Student: The target is a bacterial 2Fe-2S ferredoxin: MPQIHFIQVDGSTKTIDAPVGLSVMEVAVKHAMDKIEGACGGSLACATCHVYVHPDWWDKVMPDEGDISEAEEDMLDLAFNLTKRSRLSCQIIVTDKLDGLVVALPGSKPDWL

The starting design is a 93-residue minibinder: GPEEFLGFRIDVTILVVDRLDSGEKYIEARAFVEDPRAGSAVTLSFVVDEEEIRRYRDVVGADTYEAIAMAKLRDKVRENADKFVRVFERMAQ

A model of the two together, with the target as the first chain:
Amino acid sequence: MPQIHFIQVDGSTKTIDAPVGLSVMEVAVKHAMDKIEGACGGSLACATCHVYVHPDWWDKVMPDEGDISEAEEDMLDLAFNLTKRSRLSCQIIVTDKLDGLVVALPGSKPDWL
Amino acid sequence: GPEEFLGFRIDVTILVVDRLDSGEKYIEARAFVEDPRAGSAVTLSFVVDEEEIRRYRDVVGADTYEAIAMAKLRDKVRENADKFVRVFERMAQ
């Protein structure tokens, strides 16, 4: 079962088992991570699931099409503290290739941002 | 509390007020922004770090964490009003 590492605002890391087929947001919500919400359930009407993706994982979280959707880009444009590492975690679907994925919650300050 | 700002209805909810191991304070908040004409709304998460807390207290006299977070949301909406309009129009299609 893939594992995902969430760097939290306090600098600690929470490691969660992530069943294939769930989104990264769904994994976080299922494990009661208070810092990630899926207010719109992944319908791209919110940016409460905003995360930063570690650079080593950026290419692996990209959609098969090669770019994020226009709707995700639009919602990210409204997000606070947007960086080049920003994604909406509801749009990242867990696969076996994502075992070990590292994401950071907004407000955290990992070295790689 | 909710307010009208630049044609939007906006509000904040404080989720967390805490300190890092360094002792620095931060606020985690949720923003609500609605276009009442379209009936569309978005929800955004944000953090206010210690430097921003101090700045909003000094510059705008915001004395509560809710007032500080609202001040940051007003700046966001002011600086990005056209983006909010565009996203709400797209949601209405």

How does it sit on the target?

Tutor: The structures, and whether a mutation raises, lowers or preserves binding, all come from computation rather than measurement. The binder leans mainly on its fourth strand and second helix. In the strand, Thr43 makes a backbone hydrogen bond with target Ala47, while Val42, Leu44 and Phe46 cover a hydrophobic patch formed by the target's Met75, Leu78 and Phe80. The helix adds Lys72, Lys76, Phe84 and Val87 around that patch, and its Arg86 and Arg90 form salt bridges at the target's acidic pair, Asp74 and Asp77.

Each step is compared with the parent, the best design so far, and only a predicted improvement is carried forward.

Student: The first step changes binder asparagine 80, which grazes target Asp77 from the second helix, to lysine. Is the variant predicted to outperform the parent?

Tutor: No, they perform alike in the prediction. Lys80 only brushes target Asp77 and Leu78. Binder Lys83 gains a salt bridge with that aspartate, but binder Val42 and Lys76 lose interactions with that leucine, so the effects may cancel.

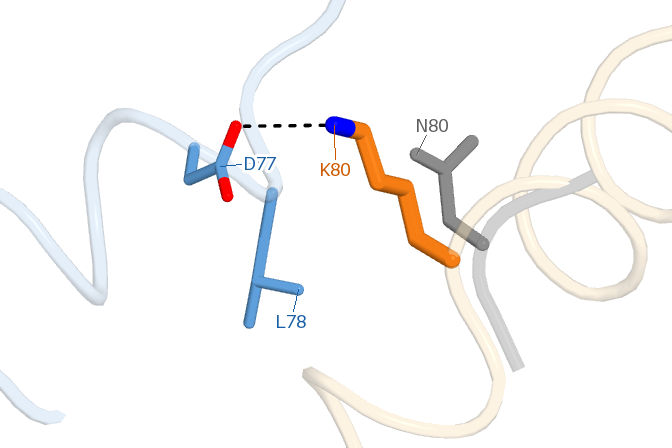
Binder asparagine 80 (gray) to lysine (orange), with target Asp77 and Leu78 (blue). Only one of the repeated predictions is pictured each time, with dashes for its possible hydrogen bonds; the discussion ignores those that don't recur across predictions.

Student: Binder Leu20, in the second strand, rests on target Val9. Is leucine 20 to asparagine a gain or a loss?

Tutor: A predicted gain, and this becomes the parent. Asn20 lies against target Asp10, and binder Asp21 gains a backbone-to-backbone hydrogen bond with the same residue. Asparagine may let the two backbones settle together.

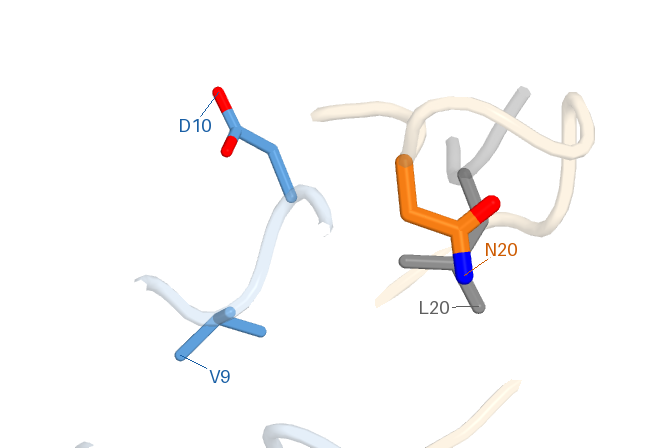
Leucine 20 to asparagine, with target Val9 and Asp10.

Student: In the fourth strand, binder Ala41 hardly reaches target Ala45. True or false: alanine 41 to glycine costs some predicted binding.

Tutor: False; computed binding is retained. Glycine keeps the same marginal contact, suggesting that the methyl group contributes little.

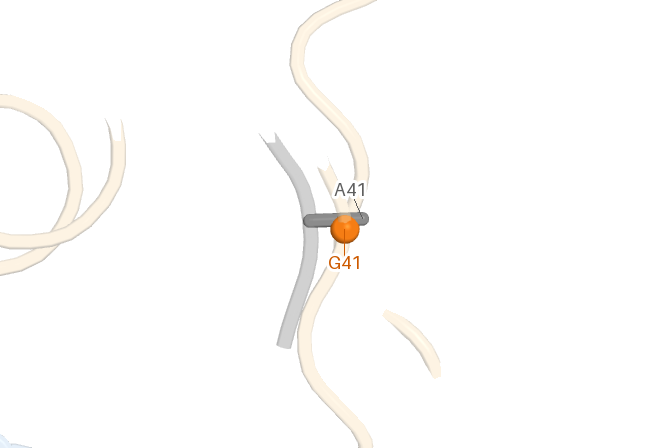
Alanine 41 to glycine, with no target residue near enough to draw.

Student: Binder Asp21 sits in a loop, touching target Asp10 as well as bonding to its backbone. Would aspartate 21 to leucine be expected to mature affinity?

Tutor: Yes, predicted affinity rises, and the mutation is kept. Leu21 preserves the backbone bond and lies across target Gly11 and Ser12. It probably helps both to cover that strand and to remove a negative charge beside the target's aspartate.

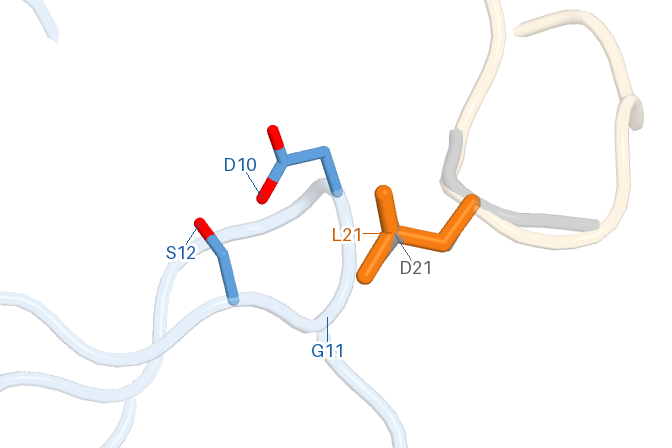
Aspartate 21 to leucine, with target Asp10, Gly11 and Ser12.

Student: In this parent, the binder's loop residue Asp49 just skims target Lys109. Is the interaction likely to be reinforced by aspartate 49 to glutamine?

Tutor: No, it is predicted to stay as it is. Gln49 hydrogen-bonds to the backbone of target Gly107, perhaps merely replacing a weak charge attraction.

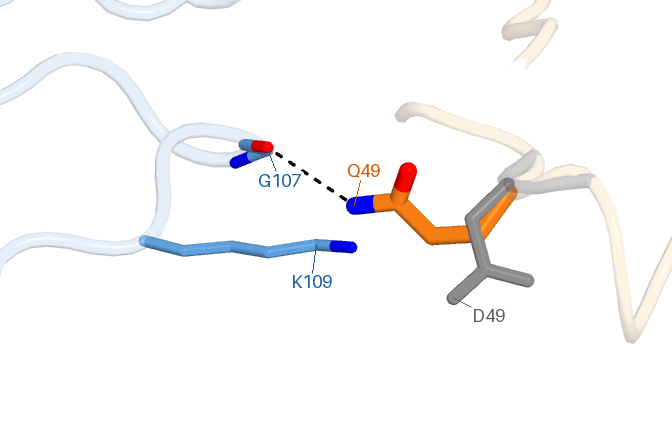
Aspartate 49 to glutamine, with target Gly107 and Lys109.

Student: Binder Ala31, in the third strand, lightly touches target Phe80. Does alanine 31 to phenylalanine outperform the parent?

Tutor: No, it is predicted to underperform by a wide margin. The new ring does meet target Phe80, but binder Leu44 loses that contact, and binder Val42 and Leu21 come away from target Leu78 and Gly11, respectively. New contacts from binder Arg86 and Arg90 don't compensate. The bulky ring probably crowds a patch that already fits.

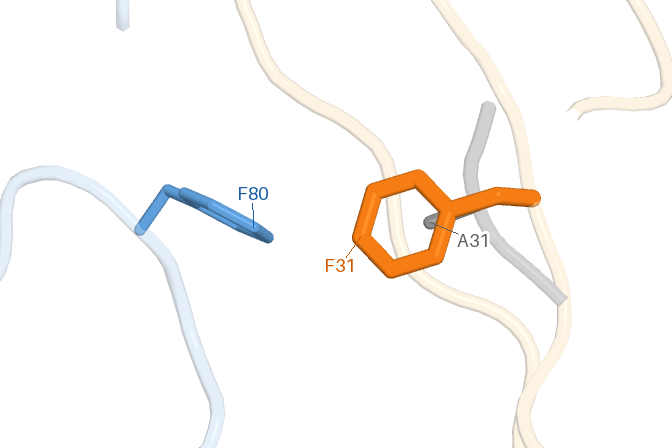
Alanine 31 to phenylalanine, with target Phe80.

Student: Binder Leu21 covers target Gly11 and Ser12 and shares a backbone bond with target Asp10. Is leucine 21 to histidine a gain or a loss?

Tutor: Seemingly a loss, by the prediction, so leucine stays. His21 adds a hydrogen bond to the backbone of target Asp10 and still touches Gly11, but gives up Ser12. Leucine's nonpolar coverage appears to be worth more than the added bond.

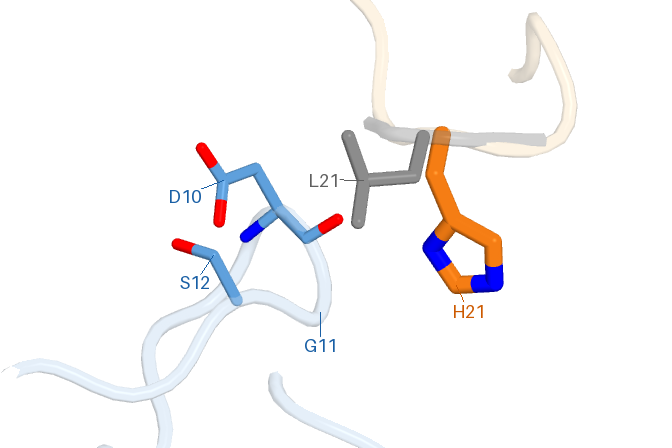
Leucine 21 to histidine, with target Asp10, Gly11 and Ser12.

Student: From the second helix, binder Lys76 leans on target Phe80 and hydrogen-bonds to the target backbone at Leu78 and Ala79. True or false: lysine 76 to histidine costs predicted binding.

Tutor: False; it gains computed binding and becomes the parent. His76 keeps the interactions with target Leu78 and Phe80, though not the bond to Ala79. Binder Lys83 now meets target Asp77, while binder Glu28 loses its salt bridge to target Lys35. A mostly neutral ring may be easier to bury beside hydrophobic residues than a charged lysine.

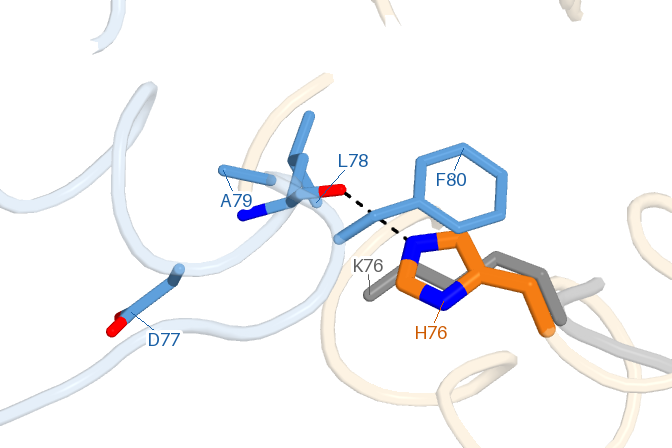
Lysine 76 to histidine, with target Asp77, Leu78, Ala79 and Phe80.

Student: With binder Lys83 on that helix now against target Asp77, would lysine 83 to arginine be expected to mature affinity?

Tutor: No, modelled affinity stays flat. Arg83 keeps the contact and adds a hydrogen bond to the aspartate's backbone, which may do little more than replace a bond to water.

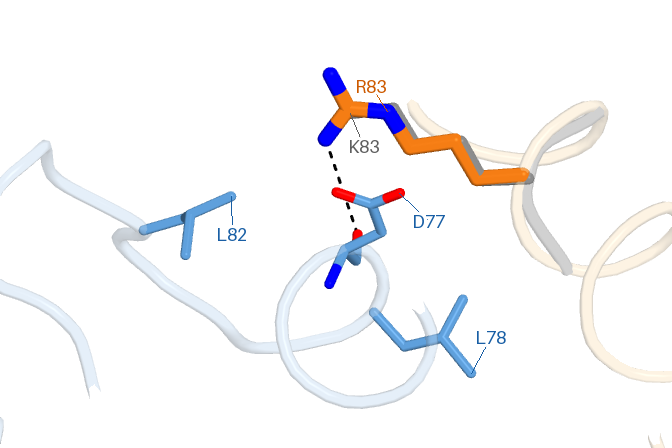
Lysine 83 to arginine, with target Asp77, Leu78 and Leu82.

Student: Binder Ser45, in the fourth strand, has only glancing contact with target Ala47, Thr48 and Phe80. Is serine 45 to histidine likely to reinforce the interaction?

Tutor: No, the prediction leaves it as is. His45 also reaches toward target Lys35 and Pro106, but all its contacts are faint, so the ring seems to find nothing to grip.

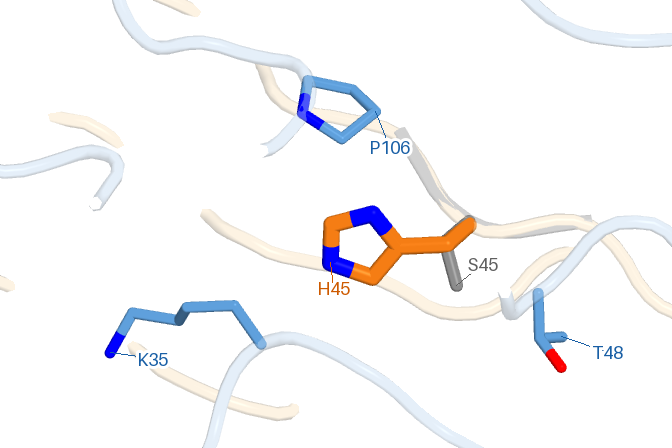
Serine 45 to histidine, with target Lys35, Thr48 and Pro106.

Student: At that same loosely engaged position, does serine 45 to alanine outperform the parent?

Tutor: No, their predicted binding is alike. Ala45 settles against target Thr48, and binder Glu28 regains its salt bridge with target Lys35. The serine hydroxyl looks dispensable.

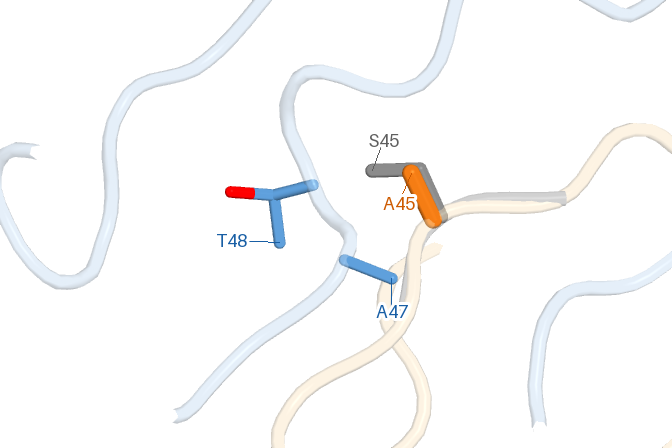
Serine 45 to alanine, with target Ala47 and Thr48.

Student: Next along the strand, binder Phe46 presses on target Phe80. Is phenylalanine 46 to leucine a gain or a loss?

Tutor: Seemingly neither; the prediction is a wash. Leu46 still meets target Phe80, so a nonpolar side chain may suffice without being aromatic. Binder Ser45 gains a hydrogen bond to the backbone of target Thr48, while binder Val47 leaves target Val9.

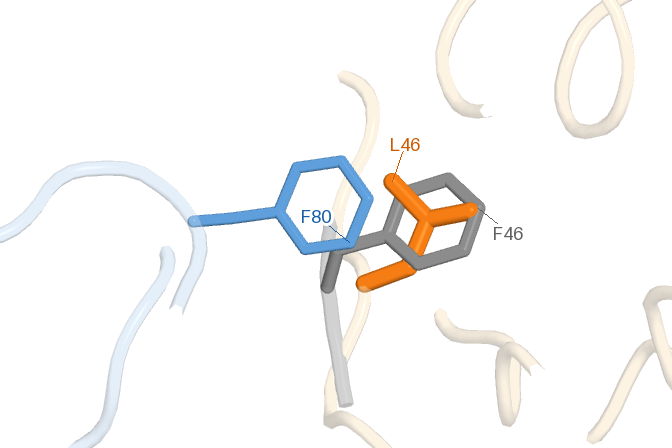
Phenylalanine 46 to leucine, with target Phe80.

Student: Binder Leu44, on the same strand, nestles among target Ala47, Leu78 and Phe80. True or false: leucine 44 to methionine costs predicted binding.

Tutor: False; binding is expected to hold. Met44 touches the same residues, as suits a flexible hydrophobic side chain of similar size. Binder Ala31 closes on target Phe80, and binder Thr43 slips off target Thr48.

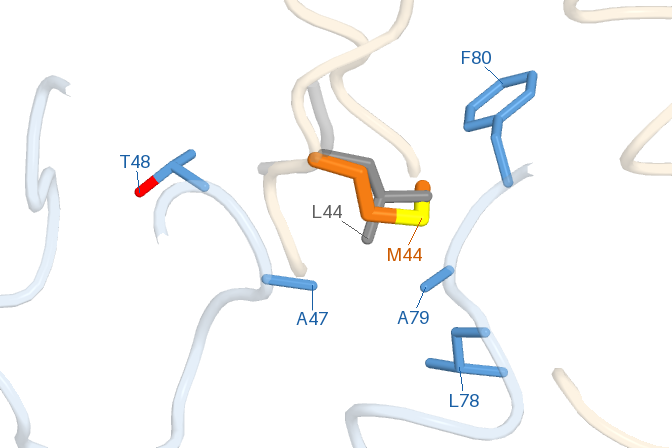
Leucine 44 to methionine, with target Ala47, Leu78 and Phe80.

Student: Binder Arg30, in the third strand, forms a salt bridge with target Glu37. Would arginine 30 to valine be expected to mature affinity?

Tutor: No, computed affinity stays level. Val30 scarcely reaches target Glu37 and Thr48, and binder Thr43 loses its contact with the latter. The salt bridge apparently adds little, as is common where water competes for the charges.

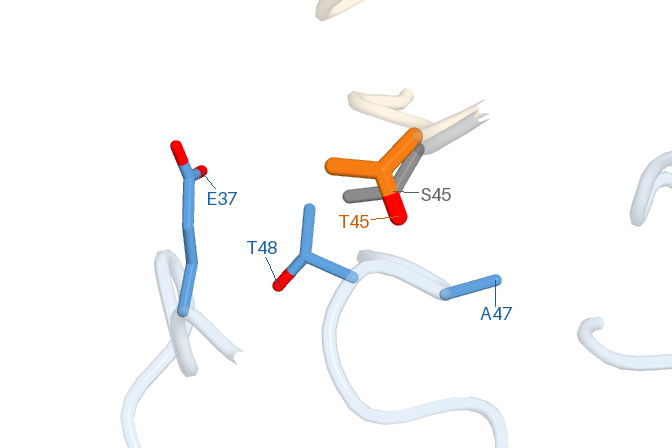
Arginine 30 to valine, with target Glu37 and Thr48.

Student: The parent still has Leu44 among target Ala47, Leu78 and Phe80. Is leucine 44 to histidine likely to reinforce the interaction?

Tutor: No, it is predicted to undermine it. His44 keeps those neighbours and even hydrogen-bonds to the backbone of target Leu78. The shifts at binder Ala31 and Thr43 match those seen with methionine, so the likelier cause is burying a polar ring at this hydrophobic spot.

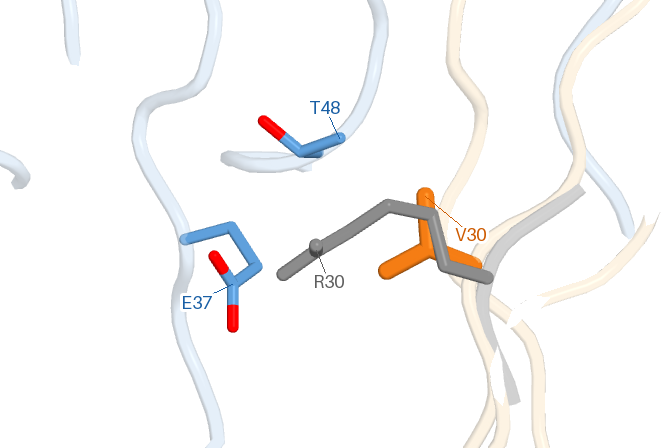

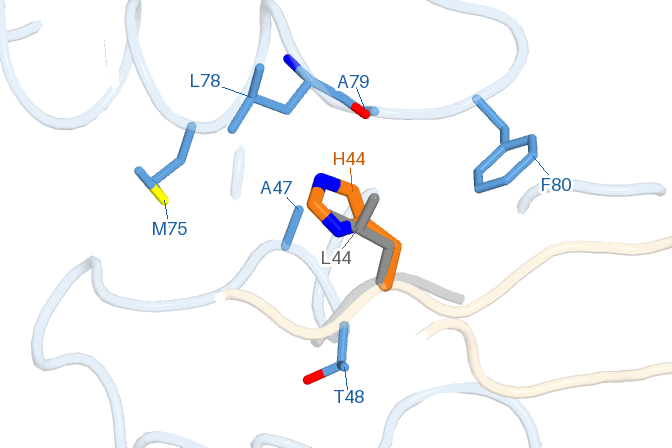

Leucine 44 to histidine, with target Ala47, Met75, Leu78 and Phe80.

Student: In this parent, Glu28 on the third strand only grazes target Val9 and Asp34. Does glutamate 28 to arginine outperform it?

Tutor: No, they are predicted to perform alike. Arg28 forms a salt bridge with target Asp34 but sits near the target's positive Lys35, so attraction and repulsion may balance. Binder Thr43 also picks up a contact with target Ala39.

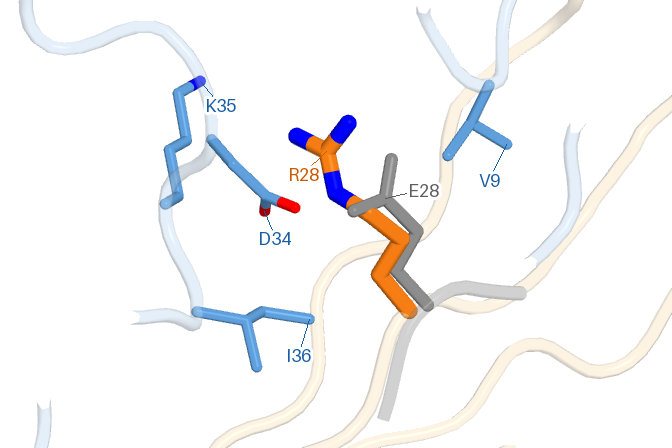
Glutamate 28 to arginine, with target Val9, Asp34 and Lys35.

Student: Back at binder Leu44, against target Ala47, Leu78 and Phe80, is leucine 44 to isoleucine a gain or a loss?

Tutor: Neither, according to the prediction. Ile44 keeps the same partners, suggesting that the site accepts a differently branched hydrocarbon.

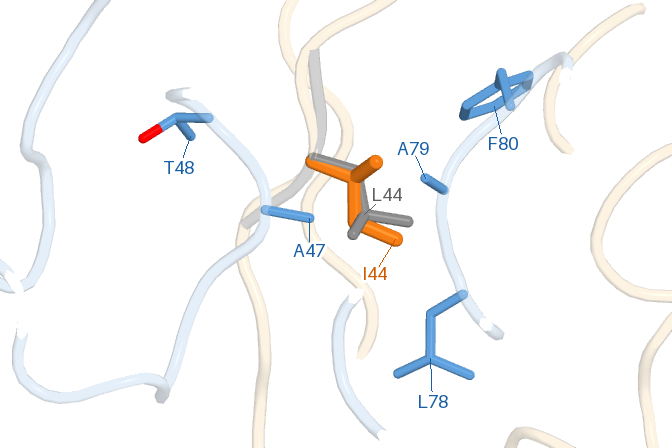
Leucine 44 to isoleucine, with target Ala47, Leu78 and Phe80.

Student: True or false: leucine 44 to valine, which puts a shorter side chain among those same target residues, costs predicted binding.

Tutor: False; modelled binding is retained. Val44 holds on to target Ala47 and Phe80 but falls short of Leu78. Nonpolar character seems to matter more here than exact size.

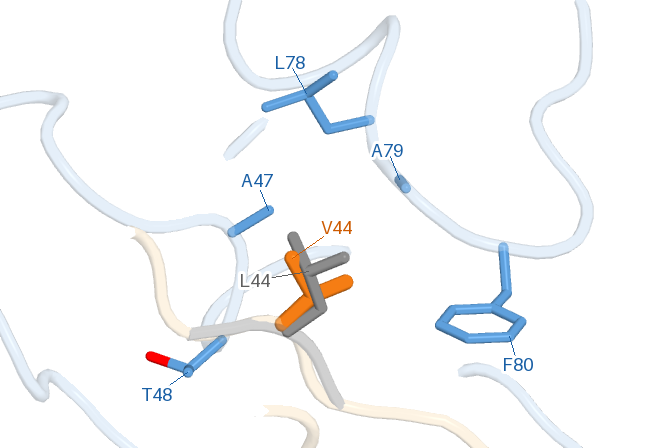
Leucine 44 to valine, with target Ala47, Leu78 and Phe80.

Student: Which design comes out best overall?

Tutor: The one combining leucine 20 to asparagine, aspartate 21 to leucine and lysine 76 to histidine. It is predicted to bind far better than the start, and its interface is modelled with confidence.

Its sequence is: GPEEFLGFRIDVTILVVDRNLSGEKYIEARAFVEDPRAGSAVTLSFVVDEEEIRRYRDVVGADTYEAIAMAKLRDHVRENADKFVRVFERMAQ

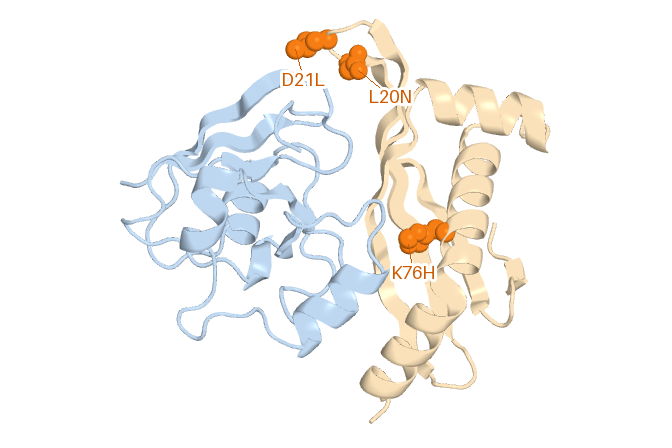
The final complex, with the target pale blue, the binder pale orange and side chains that differ from the start as orange spheres.

Student: What does this target want from a binder?

Tutor: The predictions favor a hydrophobic cover for target Met75, Leu78 and Phe80, supplied by binder Val42, Leu44, Phe46, Phe84, Val87 and Met91, beside the backbone bond from binder Thr43 to target Ala47. Binder position 44 accepts leucine, methionine, isoleucine or valine, and position 46 phenylalanine or leucine. At position 76, which meets both the target backbone and Phe80, histidine is favored over lysine.

They also favor a backbone bond to target Asp10, with asparagine at binder position 20 and leucine at 21 covering the adjoining target strand. Binder Arg86 and Arg90 pair with target Asp77 and Asp74, though no step tests their worth. The mutations at binder positions 28, 30, 41, 45, 49, 80 and 83 make little predicted difference, even when they add a hydrogen bond or salt bridge. What the predictions disfavor in the binder is aspartate or histidine at 21, histidine at 44 and, above all, a bulky ring in place of the small Ala31.